# Reading a minibinder's interface with p77

Target, p77 (possibly one domain of it): MTEGQWCITKDNDDWMSAPGFDSKEEAVALAPKLLLLSSSQKFWVGRAVQAASHLGADLVSDALENHASDEGPDGCDGSNLTTEAHAELEALLDAWAKKHDVRPLWFDIEEEEEHVAPALHLFVDDDGNAYAARDLDHAKELWTADTGQPAEEAGDWQSIPDEREITIRDDEGTVTKRAGDWANEAFEPGCIGGDNY

Starting binder, 82 residues: GKRVKLYLTEEEKKEIIEDLYTIYLFLRKISKAKYKEVKEYIQKQILEIYNNLDKLSKFEIIERRDILMKMMRELRKKGFDF

This is the structural model for those sequences.
């Protein structure tokens, strides 16, 4: 992860080990594929910002105040630290940290944006195989990649209305659900069944 | 005095290489077109980590390895649809 990269997640409360990209547009485009998102699943992009360093002169002045509060007379000032001395210490600490690469080892996420994965729908090829895809052209691309054949070789396709009940057979029996429910449960674009294999 | 050890030791490199090899073997099980993009991303990242074991900081390499491990775990949840 590098400062300024755009990270992706399917849980806005969990950015741990999130993939990062050089542009927001790339992050948004790739997130559904890389996170294996279902139809219309929410996801977030956010910009990595190196965590703020607390190493500065205020850290020292606060420690002096805390020491006085804990051990000094009531109402005692923590130190005689002047504005000039504070500025000098700040410069020294900054130079020292840069020289030795002393910094927080984590990133914070800023500029979070909520997005929604493309809706998926059900498309059936001439052989009865069901594909979850964004549209018919996408389904044909997935079929072509699976079979190695041009899309026109699959014959006639059907775009299945989301409300239509579709039965798919598996090893344990048959399952009937609305086409939209099949597509939503597919997690990502691709063949979800047909003949049992 | 110079930089404290920000890079992997030889033993730590072996551990990273074993993790990358585990992910590589897992990816070879994946043949379905719907996983093509995530498979290609992980393959590219494996090579980038391996080729930069001496050039990247220990923190950067561990972070990248952990990203790939998380992605492999998510793919394993898909079970038998490879």
């Amino acid at each position: 992860m590098t400062e300024g990269q755009w990270c992706i997640t399917k849980d806005n409360d969990d950015w741990m080990s999130a993939p990062g990209f050089d542009s927001k547009e790339e992050a948004v485009a790739l997130a559904p594929k890389l996170l294996l998102l279902s139809s219309s699943q929410k996801f977030w992009v956010g910009r990595a910002v190196q965590a703020a360093s607390h190493l500065g002169a205020d850290l020292v002045s606060d420690a002096l105040e805390n020491h006085a509060s804990d051990e000094g007379p009531d109402g005692c000032d923590g130190s005689n630290l002047t504005t000039e001395a504070h500025a000098e210490l700040e410069a020294l600490l900054d130079a020292w940290a840069k020289k030795h690469d002393v910094r927080p080892l984590w990133f914070d996420i800023e500029e979070e944006e909520e997005h929604v994965a493309p809706a998926l729908h059900l498309f059936v090829d001439d052989d009865g195989n069901a594909y979850a895809a964004r549209d018919l052209d996408h389904a044909k691309e997935l079929w072509t990649a699976d079979t190695g054949q041009p899309a026109e070789e699959a014959g006639d396709w059907q775009s299945i209305p989301d409300e239509r009940e579709i039965t798919i057979r598996d090893d344990e029996g048959t399952v009937t659900k609305r086409a939209g429910d099949w597509a939503n449960e597919a997690f990502e674009p691709g063949c979800i069944g047909g003949d049992n294999y | 005095g110079k930089r404290v050890k920000l890079y992997l030791t030889e033993e730590e490199k072996k551990e990273i290489i074993e993790d990358l090899y585990t992910i590589y073997l897992f990816l070879r099980k994946i043949s379905k077109a719907k996983y093509k993009e995530v498979k290609e991303y992980i393959q590219k990242q494996i090579l980038e980590i391996y080729n930069n074991l001496d050039k990247l900081s220990k923190f950067e390499i561990i972070e990248r390895r952990d990203i790939l491990m998380k992605m492999m775990r998510e793919l394993r949840k898909k079970g038998f649809d490879f």

The binder's helices 2 and 3 meet a largely nonpolar patch around target P19, F21, L34 and L36, while a binder loop reaches target A145 and E188. All structures and binding effects here are computed, not measured. Each step is compared with the reference, the best design so far.

## Helix 3 and the N-terminal loop

Problem 1. What would you expect R64Q and L75W, both in helix 3, to do to binding?

Solution. Weaken it, the prediction says. Binder R64 has no steady contact, while L75 rests against target L36. Tryptophan may fit less well there, but the variant has no reliable pose to show it.

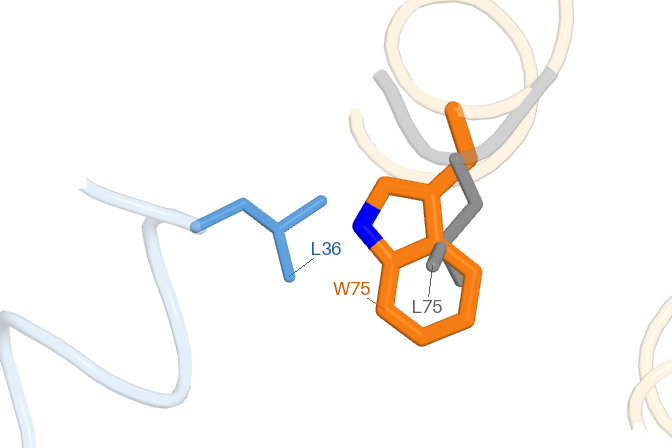
L75W beside target L36, overlaid on the earlier pose, with the old side chain gray, the new orange and the target blue. Dashes in these pictures mark polar contacts in a single prediction; some don't hold up in repeat predictions, and the text doesn't count them.

Problem 2. Is a variant with loop swap L6N and helix 3 swaps F59Y and I67A worth pursuing?

Solution. Yes, predicted binding is far better, making this the reference. Binder N6 touches target L105, where leucine had no steady contact. Y59 extends the old L105 contact to target W106 and F107, a patch suited to an aromatic ring. A67 only grazes target S17, A18 and P19, where isoleucine packed. Binder Y41 gains contacts with target P19 and G20, while hydrogen bonds to target M1 and M16 disappear. No swap can take sole credit.

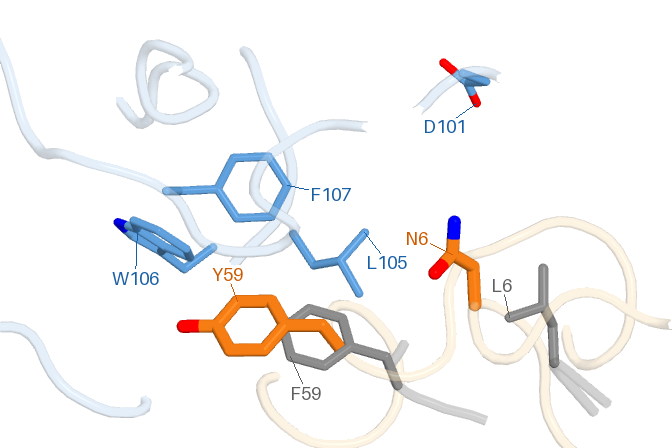
F59Y and L6N with target D101, L105, W106 and F107.

## Helices 2 and 3

Problem 3. Do V38Y in helix 2 and D66Y in helix 3 push affinity up or down?

Solution. Far down, by prediction. Binder V38 nestles against target K33 and L34, while D66 just brushes target S17. The rings may crowd the interface, though no dependable pose emerges.

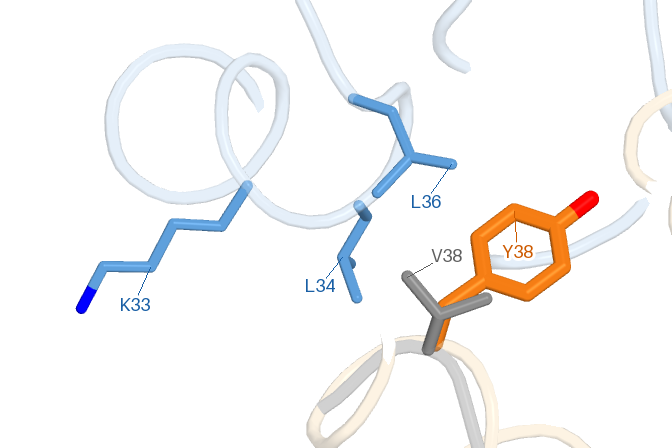
V38Y with target K33, L34 and L36.

Problem 4. Are V38I and, in helix 3, E60R bad news for binding?

Solution. Yes, modelled binding suffers badly, and the pose becomes uncertain. Isoleucine enlarges binder V38 only a little. Arginine reverses the charge of binder E60, which hydrogen-bonds to target T2 and touches F107, so that bond may be the casualty.

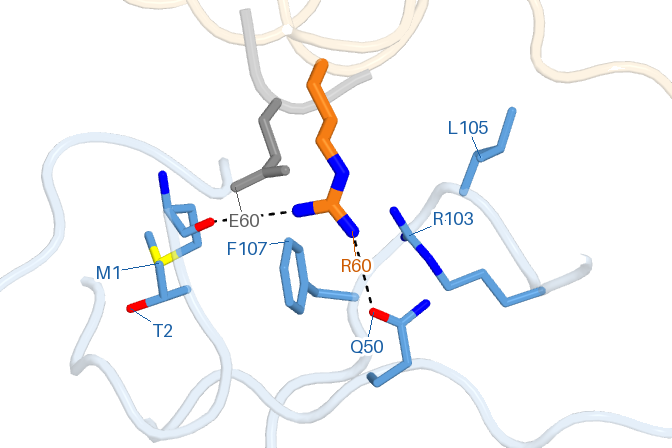
E60R near target T2, L105 and F107.

Problem 5. What should E60M, R64E and M71A, all in helix 3, do to binding?

Solution. Probably weaken it greatly, with no trustworthy pose predicted. In the reference, binder E60 and R64 both hydrogen-bond to target T2, and M71 covers target P19 and L34. The swaps plausibly sacrifice both polar pairing and nonpolar burial.

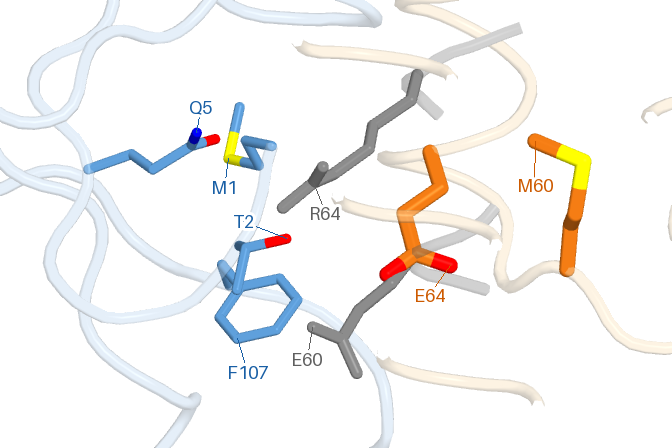
E60M and R64E overlaid on the earlier pose, near target T2 and F107.

Problem 6. Is Y41F in helix 2, combined with R64M, worth pursuing?

Solution. No, it is predicted to bind far worse, in no clear pose. Binder Y41 lies against target P19, F21 and L34 and hydrogen-bonds to the G20 backbone. Phenylalanine lacks its hydroxyl, and methionine cannot replace arginine's bond to target T2. Either loss could matter.

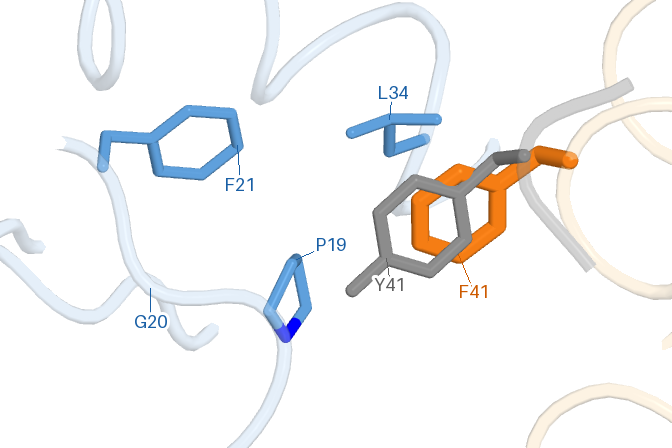
Y41F with target P19, G20, F21 and L34.

Problem 7. Which way do E63T and A67I, in helix 3, move affinity?

Solution. Sharply down in the model, which settles on no pose. Binder E63 hydrogen-bonds to the target S17 backbone, perhaps beyond threonine's reach. Restoring isoleucine at binder position 67 may crowd target P19, but its effect is not isolated.

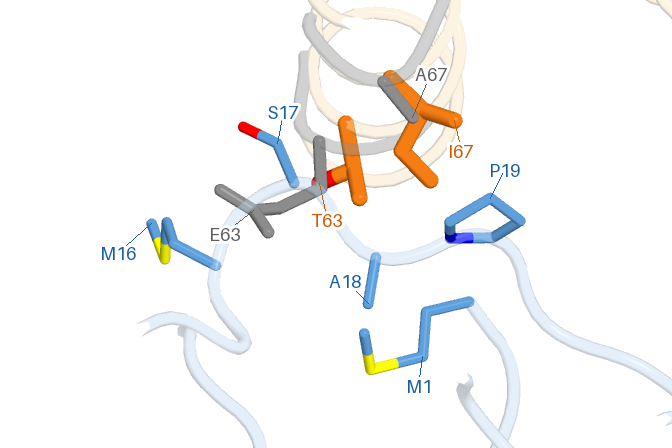
A67I and E63T near target S17, A18 and P19.

## The loops and neighbouring helices

Problem 8. Are the loop swaps R3N and A33L bad news?

Solution. No, good news: predicted binding rises, and this becomes the reference. Binder R3 had no steady partner, whereas N3 hydrogen-bonds to the target H100 backbone and touches D101. Binder N6 also gains a bond to the D101 backbone; asparagine's amide suits such pairing. Binder L33 covers target T144 as well as alanine's partner, A145. Either swap, or both, may be responsible.

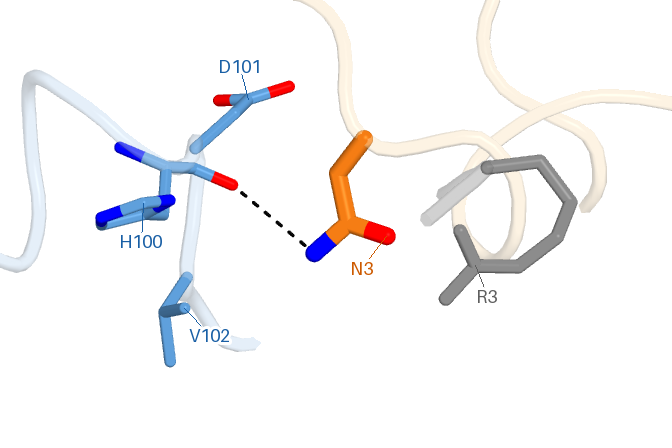
R3N with target H100, D101 and V102, the old binder overlaid on the new pose.

Problem 9. What do you expect from K34E in the loop, E48S in helix 2 and M71I in helix 3?

Solution. Much weaker predicted binding. Binder position 34 trades target L142 for hydrogen bonds with target K33 and H138. I71 keeps target L34 but loses P19, and position 48 has no steady contact either way. Binder N3 and N6 lose their hydrogen bonds to target H100 and D101, perhaps outweighing the gains.

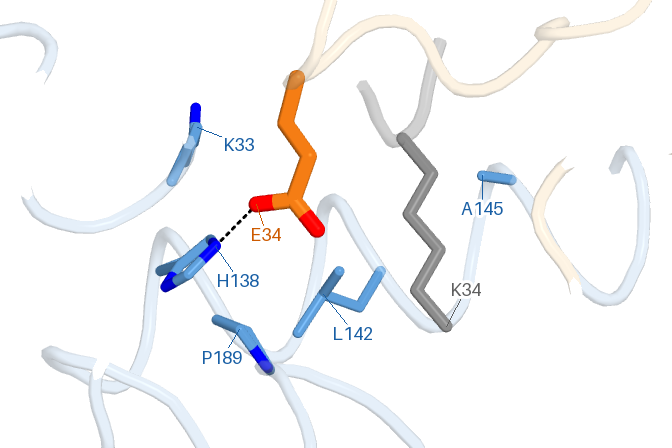
K34E with target K33, H138 and L142.

Problem 10. Does V38A with L75W deserve pursuit?

Solution. No, computed binding is far worse, without a credible pose. Alanine offers target L34 less surface than binder V38 does, while tryptophan brings bulk to target L36. With steps 3 and 4, this suggests valine's size suits its niche, though it is never swapped alone.

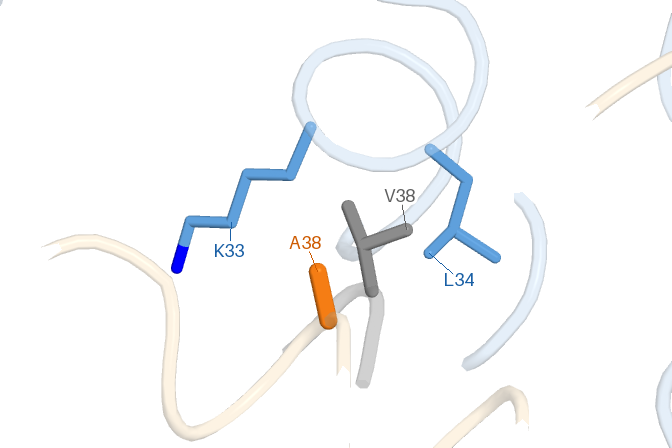
V38A overlaid on the earlier pose, beside target K33 and L34.

Problem 11. Do the adjacent loop swaps L33P and K34E raise or lower affinity?

Solution. They lower it steeply, as modelled. Binder P33 gives up leucine's hold on target T144 and A145, and proline may constrain the loop. E34 keeps target L142 and bonds through the backbone with target K33, but the N3 and N6 hydrogen bonds vanish again.

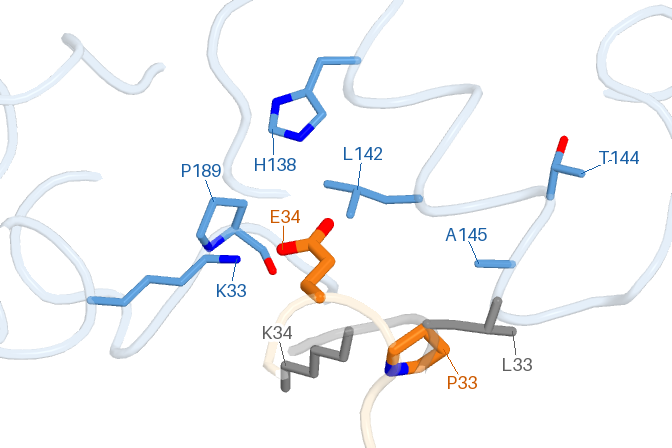
K34E and L33P near target K33, L142, T144 and A145.

Problem 12. Frankly, do K34E and the helix 3 swap K78A spell trouble?

Solution. Yes, predicted binding suffers severely, and no firm pose remains. Binder K34 touches target L142, while K78 lies against target L36 and forms a salt bridge with E188. Alanine supplies neither K78's reach nor its charge, a plausible cost.

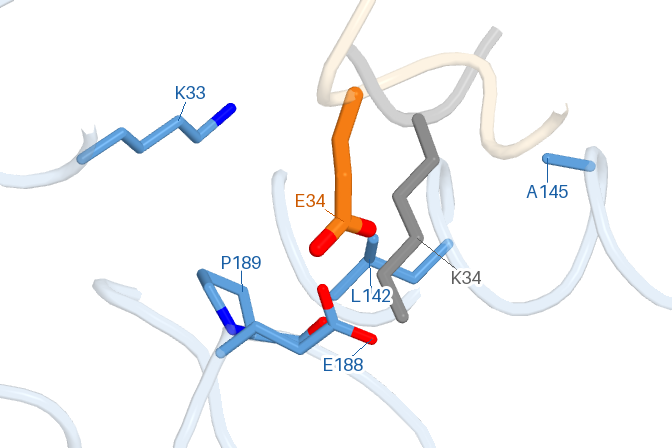
K34E near target K33, L142 and E188.

Problem 13. What should pairing K34E with L75W do?

Solution. Probably weaken binding, according to the model. Binder E34 leaves target L142, forming a salt bridge with target K33 and a hydrogen bond with H138. W75 keeps target L36 and bonds to the target L34 backbone. Yet the N3 and N6 hydrogen bonds are lost: attractive local contacts need not improve the whole.

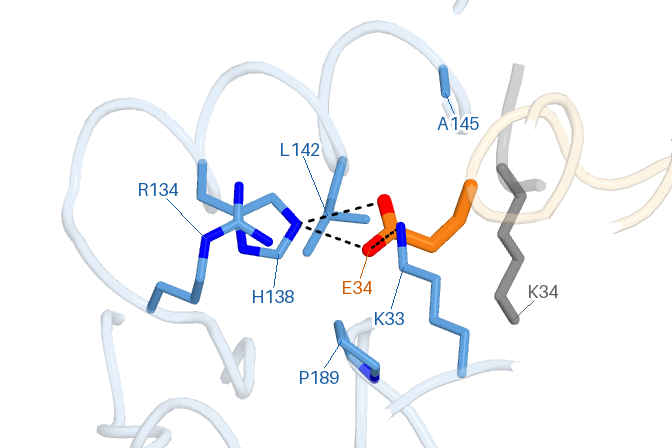
K34E with target K33, H138 and L142.

Problem 14. Is K34E with R64Q worth taking further?

Solution. No, it is expected to bind far worse. Binder E34 again exchanges target L142 for K33 and H138. Q64 loses arginine's bond to target T2 and only skims M1 and P19. The pose shifts and the N3 and N6 hydrogen bonds go, suggesting these distant contacts depend on how the binder sits.

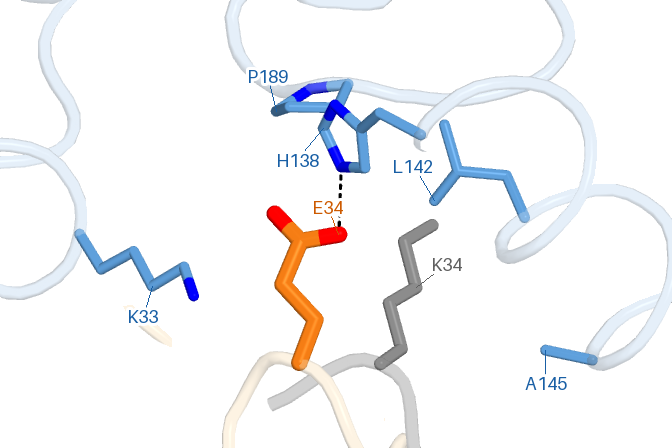
K34E near target K33, H138, L142 and A145.

## Along the helices

Problem 15. Where do Y24K, in helix 1, and L75W send affinity?

Solution. Well down, the computation says. Binder position 24 has no steady contact before or after. W75 retains target L36 and adds a bond to the target L34 backbone. The N3 and N6 hydrogen bonds disappear even without K34E; the local contacts do not explain why.

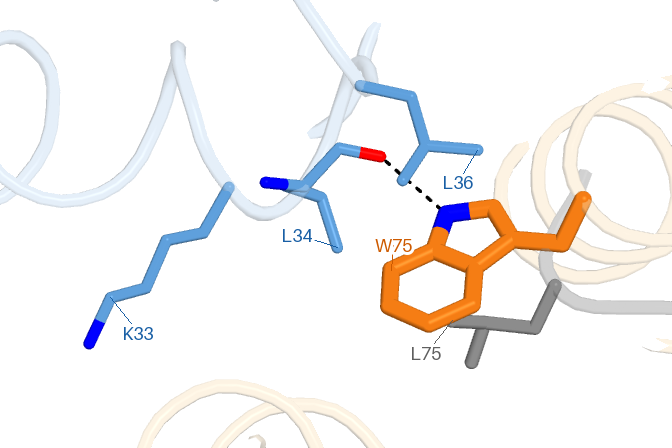
L75W with target K33, L34 and L36.

Problem 16. Is the loop swap Y7I, together with R64V and K78P, bad news?

Solution. Yes, predicted binding drops heavily, leaving the pose unresolved. Binder Y7 merely grazes target D101 and R103. Valine cannot reproduce R64's bond to target T2, nor proline K78's salt bridge to target E188, and proline may also disturb helix 3.

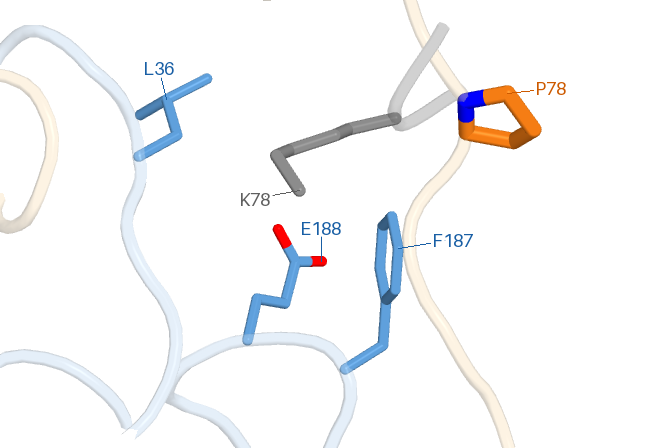
K78P overlaid on the earlier pose, near target L36, F187 and E188.

Problem 17. What would you expect of I42M, in helix 2, with L75W?

Solution. Far weaker predicted binding, with no convincing pose. Binder I42 has no steady target contact, whereas L75 meets target L36. Every variant containing W75 fares worse, hinting that leucine fits better, although another swap always accompanies it.

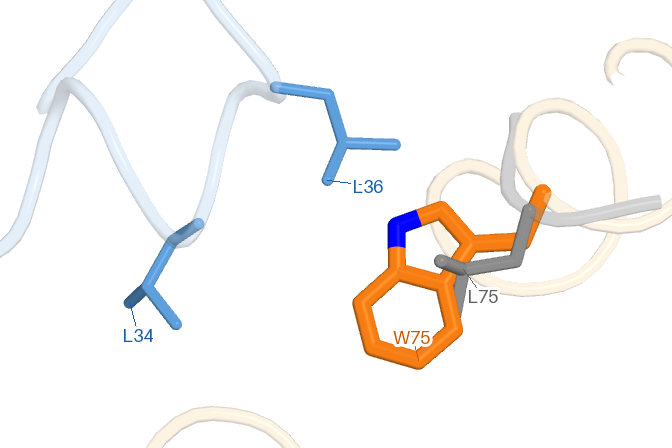
L75W overlaid on the earlier pose, beside target L34 and L36.

## What p77 wants

The best design comes from step 8 and carries R3N, L6N, A33L, F59Y and I67A. It is predicted to bind far better than the start, with a confidently modelled interface.

Final sequence: GKNVKNYLTEEEKKEIIEDLYTIYLFLRKISKLKYKEVKEYIQKQILEIYNNLDKLSKYEIIERRDALMKMMRELRKKGFDF

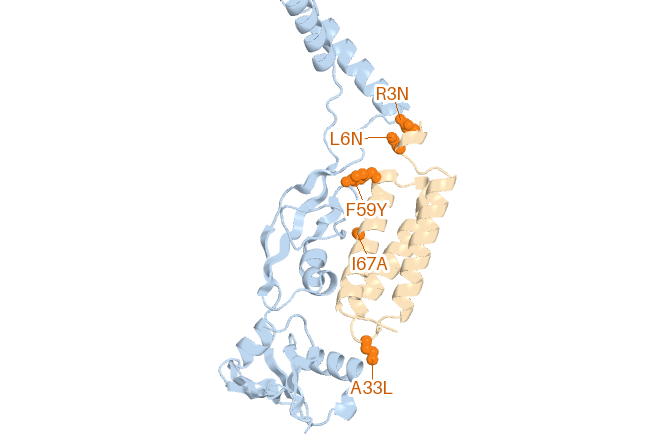
The final complex, with the target pale blue, the binder pale orange and changed side chains as orange spheres.

The predictions favor a closely fitted nonpolar centre: binder V38, Y41, A67, M71 and L75 over target P19, F21, L34 and L36, with Y41 also bonding to the G20 backbone. Farther out, they favor aromatic Y59 against target L105, W106 and F107, nonpolar L33 against target T144 and A145, and long-chained K34 against target L142.

Among polar contacts, they favor binder asparagines 3 and 6 at target H100 and D101, binder E60 and R64 at target T2, and binder E63 at target S17. Salt bridges join binder E37, E74 and K78 to target K33, K10 and E188, respectively.

Because swaps always come in groups, the cautions are inferences: avoid resizing binder V38, tryptophan at 75, glutamate at 34, proline at 33 or 78, and stripping the polar groups from 41, 60 or 64. Above all, the predictions disfavor new local contacts that come with losing the N-terminal loop's hydrogen bonds.